A binder for the phage gp6-like head-tail connector protein of Acinetobacter must cover a chemically mixed site. The largely helical surface offers methionine, alanine and aromatic side chains for burial, but also carries charged groups that are costly to remove from water without a partner. All structures and binding outcomes described here come from computation, and none has been measured.

The target sequence is MSDYNITLEKLKQYLSVVHSRDDQFIESLIQVAIEDVQNCIDRRFDDPTTWGNIALVDPSNNIPAPLEAAVKMVVDDLYHNRSTQFDKSLFDNKTFTRLFSPYRKMGV

The starting design, a 72-residue minibinder, is SEIIEAFRDFIERKAPPGSPEAQRLRRHARILFDLMRDNPEYRDVDKRMLGAVIEEYFPDDPEVIELKKRIQ

Here is the predicted structure of the unmutated complex.
């Protein structure tokens, strides 16, 4: 259970969801989104050997706020119809990329 | 924060709640607004992102030019 203080309650307000019928589904999407963001930066929140000189997770179990925002955006797209947004993916890629790029692991 | 509120007001007027694309823009914009509100060290970094988002969604709107000038 490594949610990095990214809670169901936080997500529901941004998803505009007021019912509880999808709570377990949304929690599973949070885990998928965390995995996606880790893949984008090529670093693991649960493996400090991947952090380089970045303190990726603080002592309170928080990830950087821009990465948390990126997780929220991925959850929103997964929940609300990611397929209906293909024509707008350039804006999302640009926004999403700006959020995670500072934390990306440098290549060789 | 005055410039952030101006962007929020623009999005709310130009992206009516009836379309899925407008609703998505509003939800993602709120995520960005809260990021900048709650983390002052990120405000200047993300202002250009807001400008880019509204320009990509409303490229022919003359109000976009005025809002981007206020980013400075």
């Amino acid at each position: 259970m490594s949610d990095y203080n990214i809670t169901l309650e936080k997500l529901k307000q941004y998803l505009s969801v007021v019912h509880s019928r999808d709570d377990q589904f949304i929690e599973s999407l949070i885990q998928v989104a965390i995995e996606d963001v880790q893949n984008c930066i090529d670093r693991r929140f649960d493996d400090p050997t991947t952090w380089g000189n970045i303190a990726l997770v603080d002592p309170s179990n928080n990830i950087p706020a821009p990465l948390e925002a990126a997780v929220k955006m991925v959850v929103d797209d997964l929940y609300h119809n990611r397929s209906t947004q293909f024509d707008k993916s350039l804006f999302d890629n640009k926004t999403f990329t700006r959020l995670f790029s500072p934390y990306r692991k440098m290549g060789v | 924060s005055e410039i952030i509120e101006a962007f929020r007001d623009f999005i709310e007027r130009k992206a009516p709640p009836g379309s899925p694309e407008a609703q998505r823009l509003r939800r993602h914009a709120r995520i960005l607004f809260d990021l900048m509100r709650d983390n002052p060290e990120y405000r200047d970094v993300d202002k250009r992102m807001l400008g880019a988002v509204i320009e990509e969604y409303f490229p022919d709107d003359p109000e976009v030019i005025e809002l981007k000038k206020r980013i400075q």

This design is the first baseline, against which candidates are compared until one improves on it. Its second helix sets Arg24, Arg27 and His28 against the target's Asp76 and Asp77, and Ile31 among the target's Tyr14, Ala69, Lys72 and Met73. Leu35 and the loop residue Tyr42 cover the target's Pro66, while Met49 in the third helix meets the target's Leu99. Mutations always refer to the binder.

The first candidate, with Arg24Met, Leu32Phe and Tyr57Leu, is predicted to bind far worse. Methionine cannot keep the salt bridge to the target's Asp77, and phenylalanine may crowd the space Leu32 fills against the target's Met73 and Thr95. Tyr57, in the third helix, has no lasting target contact to lose. No reliable pose emerges, so these explanations are inferences.

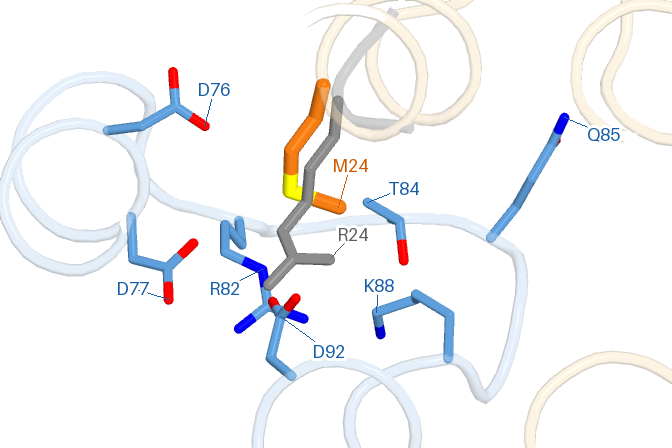
Arg24Met near the target's Asp76 and Asp77, with the old side chain in gray, the new one in orange and target residues in blue. These views use one predicted model apiece and draw its polar contacts as dashes; a bond that most other predictions lack is treated as absent in the text.

After Arg24Lys, His28Gln and Leu35Asp, predicted binding is greatly reduced, and the binder cannot be placed with confidence. Lysine keeps the charge, but glutamine lacks the ring with which His28 lies on the target's Met73 while hydrogen bonding to both aspartates. Aspartate also brings a charge to the nonpolar contact with the target's Ala65 and Pro66.

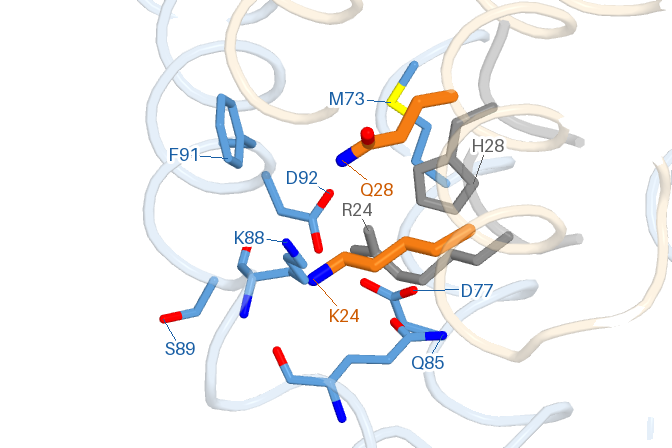
His28Gln and Arg24Lys, laid onto the earlier design's pose, near the target's Met73 and Asp77.

With Arg24Ala, Leu35Val and Tyr42Thr, modelled binding deteriorates relative to the baseline. The salt bridge to the target's Asp77 disappears, and Thr42 only grazes Ala65, giving up tyrosine's packing on Pro66 and hydrogen bond to Tyr103. The binder shifts, and Val35 lies on the target's Ala65 and Ala69. New packing by the binder's Val45 and Ala52 apparently does not compensate.

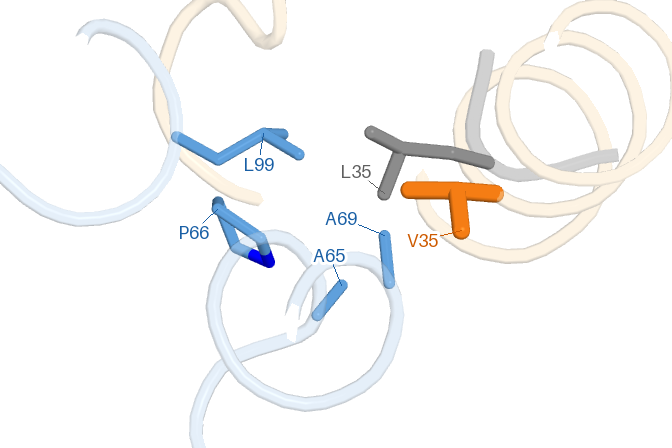
Leu35Val beside the target's Ala65, Pro66 and Ala69.

The mutant carrying Arg24Lys, His28Tyr and Tyr57Phe has sharply diminished predicted binding and no dependable pose. Lysine offers the target's Asp77 fewer hydrogen-bond donors than arginine, and tyrosine may be unable to reproduce histidine's bonding to Asp76 and Asp77.

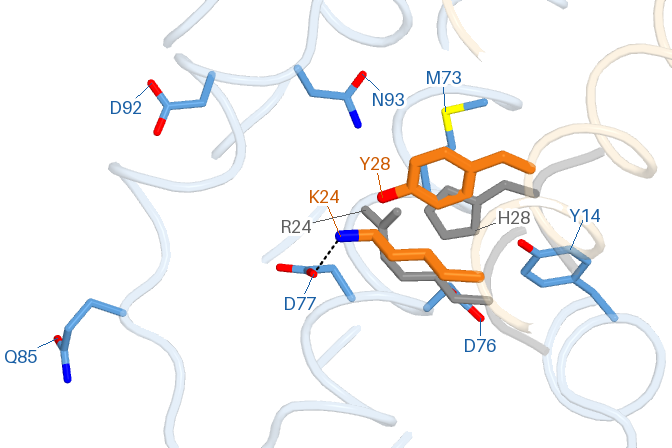
His28Tyr and Arg24Lys near the target's Met73, Asp76 and Asp77.

The candidate with Leu32Pro, Leu35Met and Tyr57Arg is expected to bind much more weakly. Its placement is uncertain, but proline is a plausible cause, since it removes leucine's packing on the target's Met73 and Thr95 and may distort the main binding helix. The other mutations cannot be judged separately.

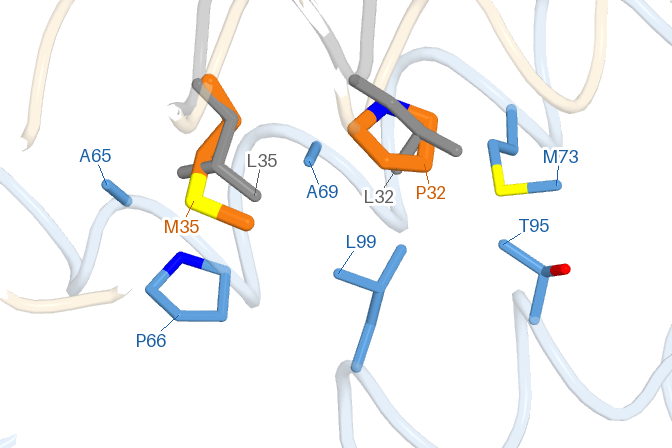
Leu35Met and Leu32Pro near the target's Ala65, Pro66, Met73 and Thr95.

Following Arg27Lys, Ala52Tyr and Glu56Arg, computed binding falls steeply, leaving no trustworthy pose. Arg27 both pairs with the target's Asp76 and lies against Leu15 and His80, a role suited to its flat guanidinium group. In the third helix, added bulk at position 52 and a reversed charge at 56 both arrive near the target's Lys94.

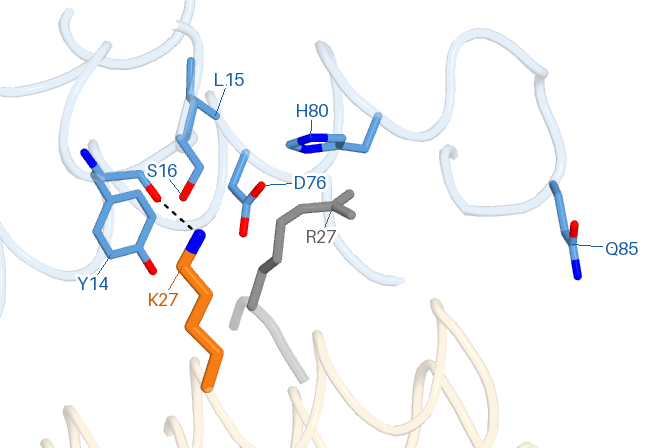
Arg27Lys near the target's Leu15, Asp76 and His80.

With Arg24Thr, Arg27Asn and Ile31Ser, predicted binding declines severely from the baseline, and no convincing complex forms. Short, neutral side chains cannot supply the salt bridges to the target's Asp76 and Asp77, and serine probably leaves the hydrophobic space between Tyr14 and Met73 unfilled.

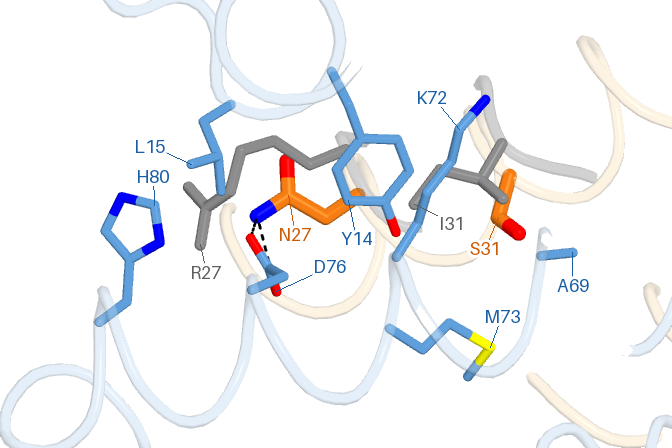
Arg27Asn and Ile31Ser near the target's Tyr14, Met73 and Asp76.

In the Arg48Gln, Val53Leu and Lys68Arg mutant, predicted binding is greatly enhanced. Glutamine removes a positive charge close to the target's Arg98. Leu53 packs against the target's Thr95, which valine only brushed, and forms a backbone hydrogen bond with it. Relieved repulsion and fuller packing plausibly outweigh the lost bond between His28 and the target's Asp77, and the approach of Arg68, in the fourth helix, to Arg98. All three mutations pass into the new baseline.

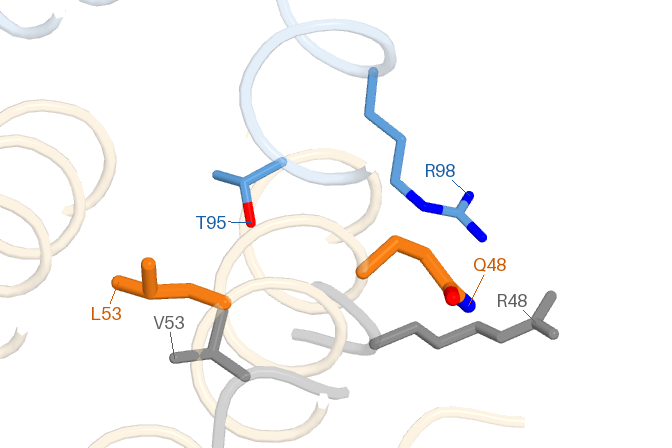
Val53Leu and Arg48Gln beside the target's Thr95 and Arg98.

The candidate with Ile31Val, Glu56Arg and Tyr57Phe is predicted to bind far less well, with no settled pose. Valine trims a central hydrophobic contact, while arginine replaces an acid lying near the target's Lys88 and Asn93. Tyr57 still has no steady contact, so any effect there would presumably be indirect.

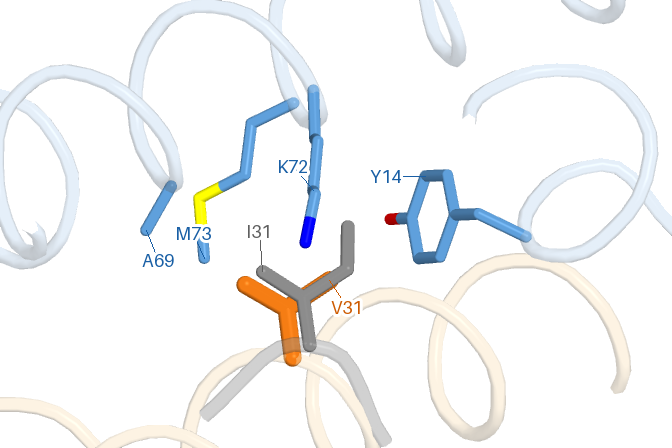
Ile31Val among the target's Tyr14, Ala69, Lys72 and Met73.

After Asp38Glu, Asp46Leu and Lys47Leu, modelled binding is improved. Of these positions, none previously in steady contact, only Leu46 in the third helix now engages the target, covering Ala65. The pose shifts: Leu35 moves onto the target's Glu68 and Ala69, and His28 regains its bond to Asp77, although Met49 loses a backbone bond to Thr95. The added nonpolar contact may help, but its effect is not isolated. This candidate becomes the baseline.

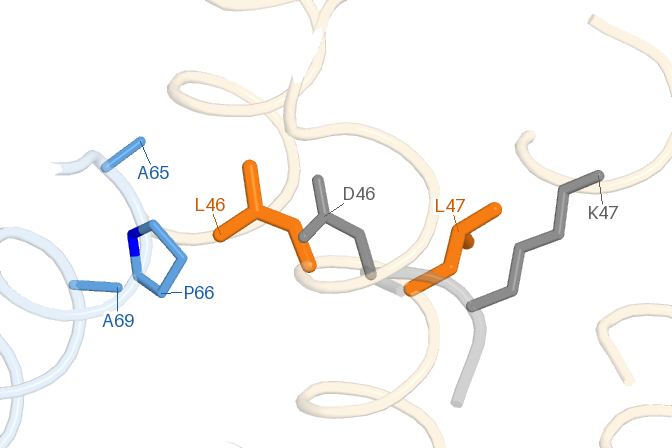
Asp46Leu and Lys47Leu near the target's Ala65, Pro66 and Ala69.

With Ile31Val, Asn39Phe and Gln48Met, predicted binding holds steady, and the baseline is retained. Val31 loses the target's Met73 but keeps Tyr14, Ala69 and Lys72. Phe39, in the loop, and Met48 repeat their predecessors' packing on the target's Ala65 and Leu99. Valine is tolerated here, which suggests that the earlier loss involving Ile31Val owed more to the accompanying mutations.

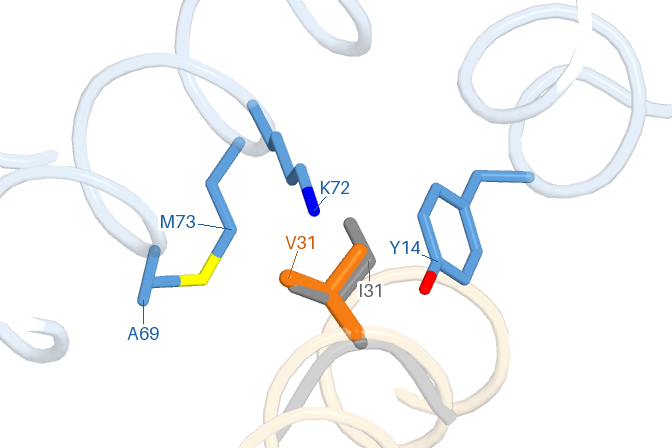
Ile31Val against the target's Tyr14, Ala69 and Lys72, with Met73 nearby.

The Leu32Ala, Ala52Leu and Leu53Gln mutant has roughly preserved predicted binding and is not carried forward. Leu32 is only marginally engaged in this baseline, so alanine sacrifices little. Leu52 keeps the packing on the target's Thr95 and Phe96, whereas Gln53 gives up Phe96 and scarcely reaches Met73. New contacts from Met49 to the target's Ala69 and Ala70 may offset this and the lost hydrogen bonds to Asp77 and Asn93.

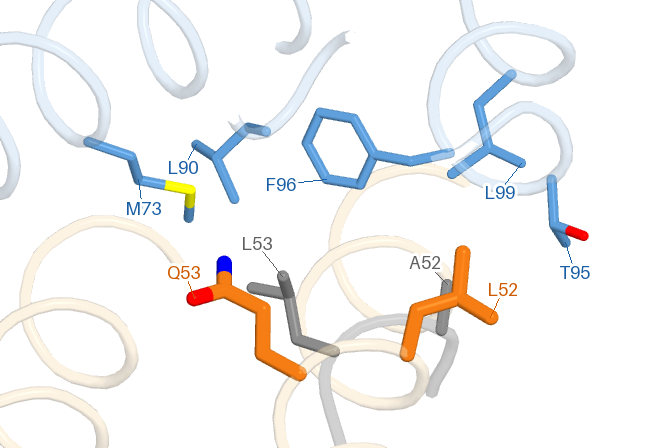
Ala52Leu and Leu53Gln near the target's Met73, Thr95 and Phe96.

The candidate with Arg27Lys, Leu32Tyr and Tyr42Leu is expected to bind far worse, and its pose is unresolved. Lysine may not match arginine's bonding to the target's Asp76 and His80, and leucine replaces a ring spanning Pro64, Ala65 and Pro66. An aromatic residue at position 32 again accompanies a large loss, hinting at limited room.

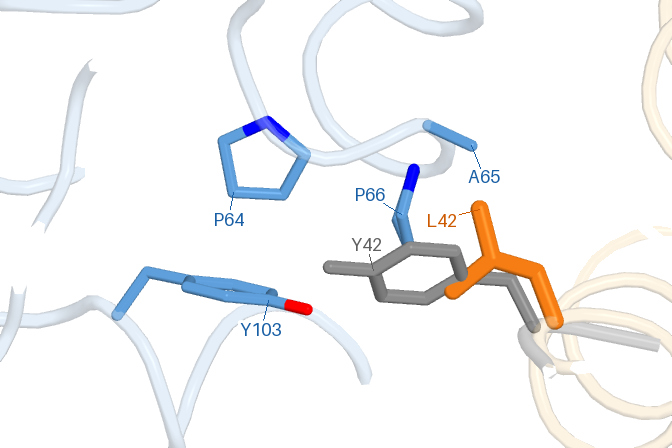
Tyr42Leu, laid onto the earlier design's pose, beside the target's Pro64, Ala65 and Pro66.

Following Ile31Phe, Tyr42Gly and Arg68His, computed binding is reduced. Phe31 trades the target's Ala69 for Asp76, and the binder's Arg30 loses its hydrogen bond to the backbone of the target's Gln13. His68 surrenders only a glancing contact, whereas Gly42 abandons the stretch from the target's Pro64 to Pro66, perhaps the greater cost.

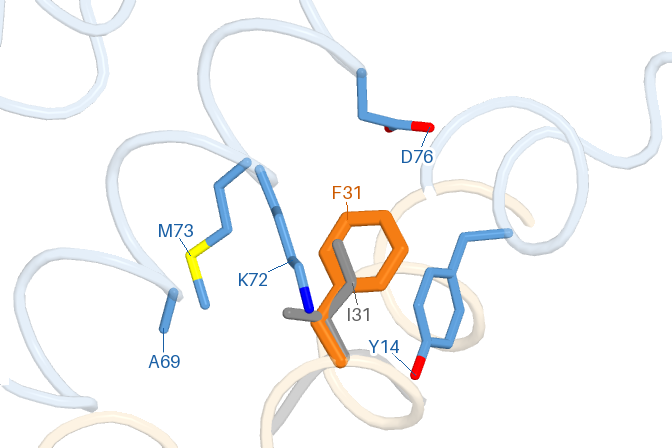
Ile31Phe among the target's Tyr14, Lys72, Met73 and Asp76.

With Arg27Ser, His28Trp and Gln48Asp, predicted binding falls below the baseline. Ser27 keeps a hydrogen bond to the target's Asp76 but loses the salt bridge and His80, while Trp28 reaches Leu90 and releases Asp77. Asp48 forms a salt bridge with the target's Arg98, and other polar contacts appear as the pose shifts. These gains seem insufficient, especially as the third helix loses packing on the target's Ala65 and Pro66.

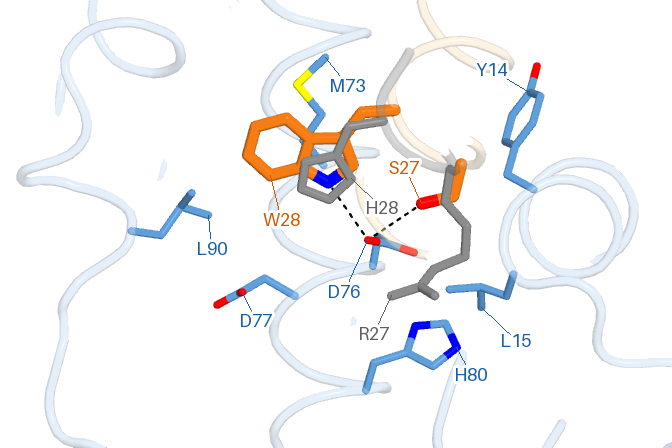
His28Trp and Arg27Ser near the target's Asp76, Asp77, His80 and Leu90.

In the Leu35Gln, Leu53Pro and Glu56Gln mutant, modelled binding is essentially preserved, so the baseline stands. Gln35 still packs on the target's Ala69 and hydrogen bonds to Glu68, Lys72 and the Ala65 backbone, while Gln56 keeps the bond to Asn93. These contacts, with added packing by Met49, may balance the sparser packing of Pro53 and lost hydrogen bonds to the target's Asp76 and Tyr14.

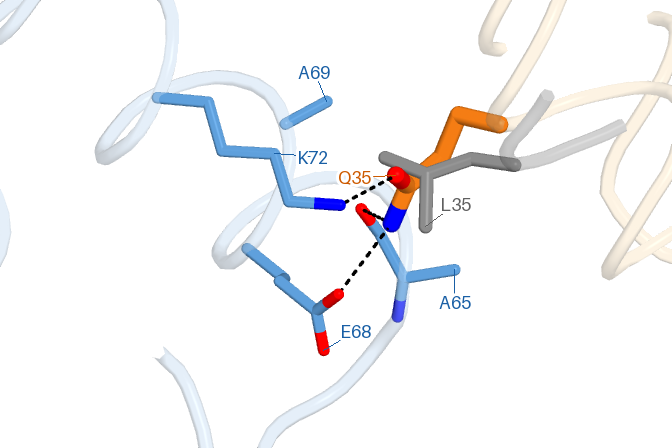
Leu35Gln beside the target's Ala65, Glu68, Ala69 and Lys72.

The best design overall combines Arg48Gln, Val53Leu and Lys68Arg with Asp38Glu, Asp46Leu and Lys47Leu. It has a confidently modelled interface and is predicted to bind far better than the starting design.

Its sequence is SEIIEAFRDFIERKAPPGSPEAQRLRRHARILFDLMRENPEYRDVLLQMLGALIEEYFPDDPEVIELRKRIQ

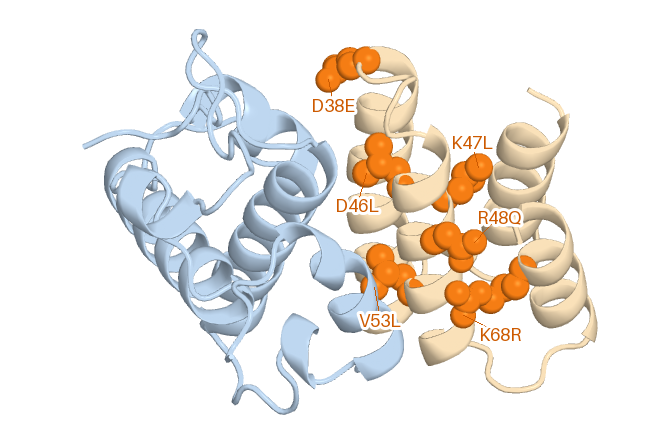
The whole final complex, with the target in pale blue, the binder in pale orange and side chains that differ from the start as orange spheres.

Although mutations are tested only in groups, the predictions favor a recognizable pattern. Arg24, Arg27 and His28 should remain opposite the target's Asp76 and Asp77, since every candidate altering them fares worse, even with lysine for arginine. Position 31 suits a branched aliphatic residue beside the target's Tyr14, which Arg30 and Asp34 also contact, and Tyr42 supplies a broad ring over the target's Pro64 to Pro66. In the third helix, the predictions favor nonpolar side chains at 46, 49, 52 and 53 against the target's Ala65, Pro66, Met73, Phe96 and Leu99, although 53 tolerates substitution. Position 48 is best left neutral near the target's Arg98, and 35 accepts leucine or glutamine. The changes to avoid, on this computed evidence, are aromatic residues or proline at 32, aspartate at 35, arginine at 56 and small side chains at 42.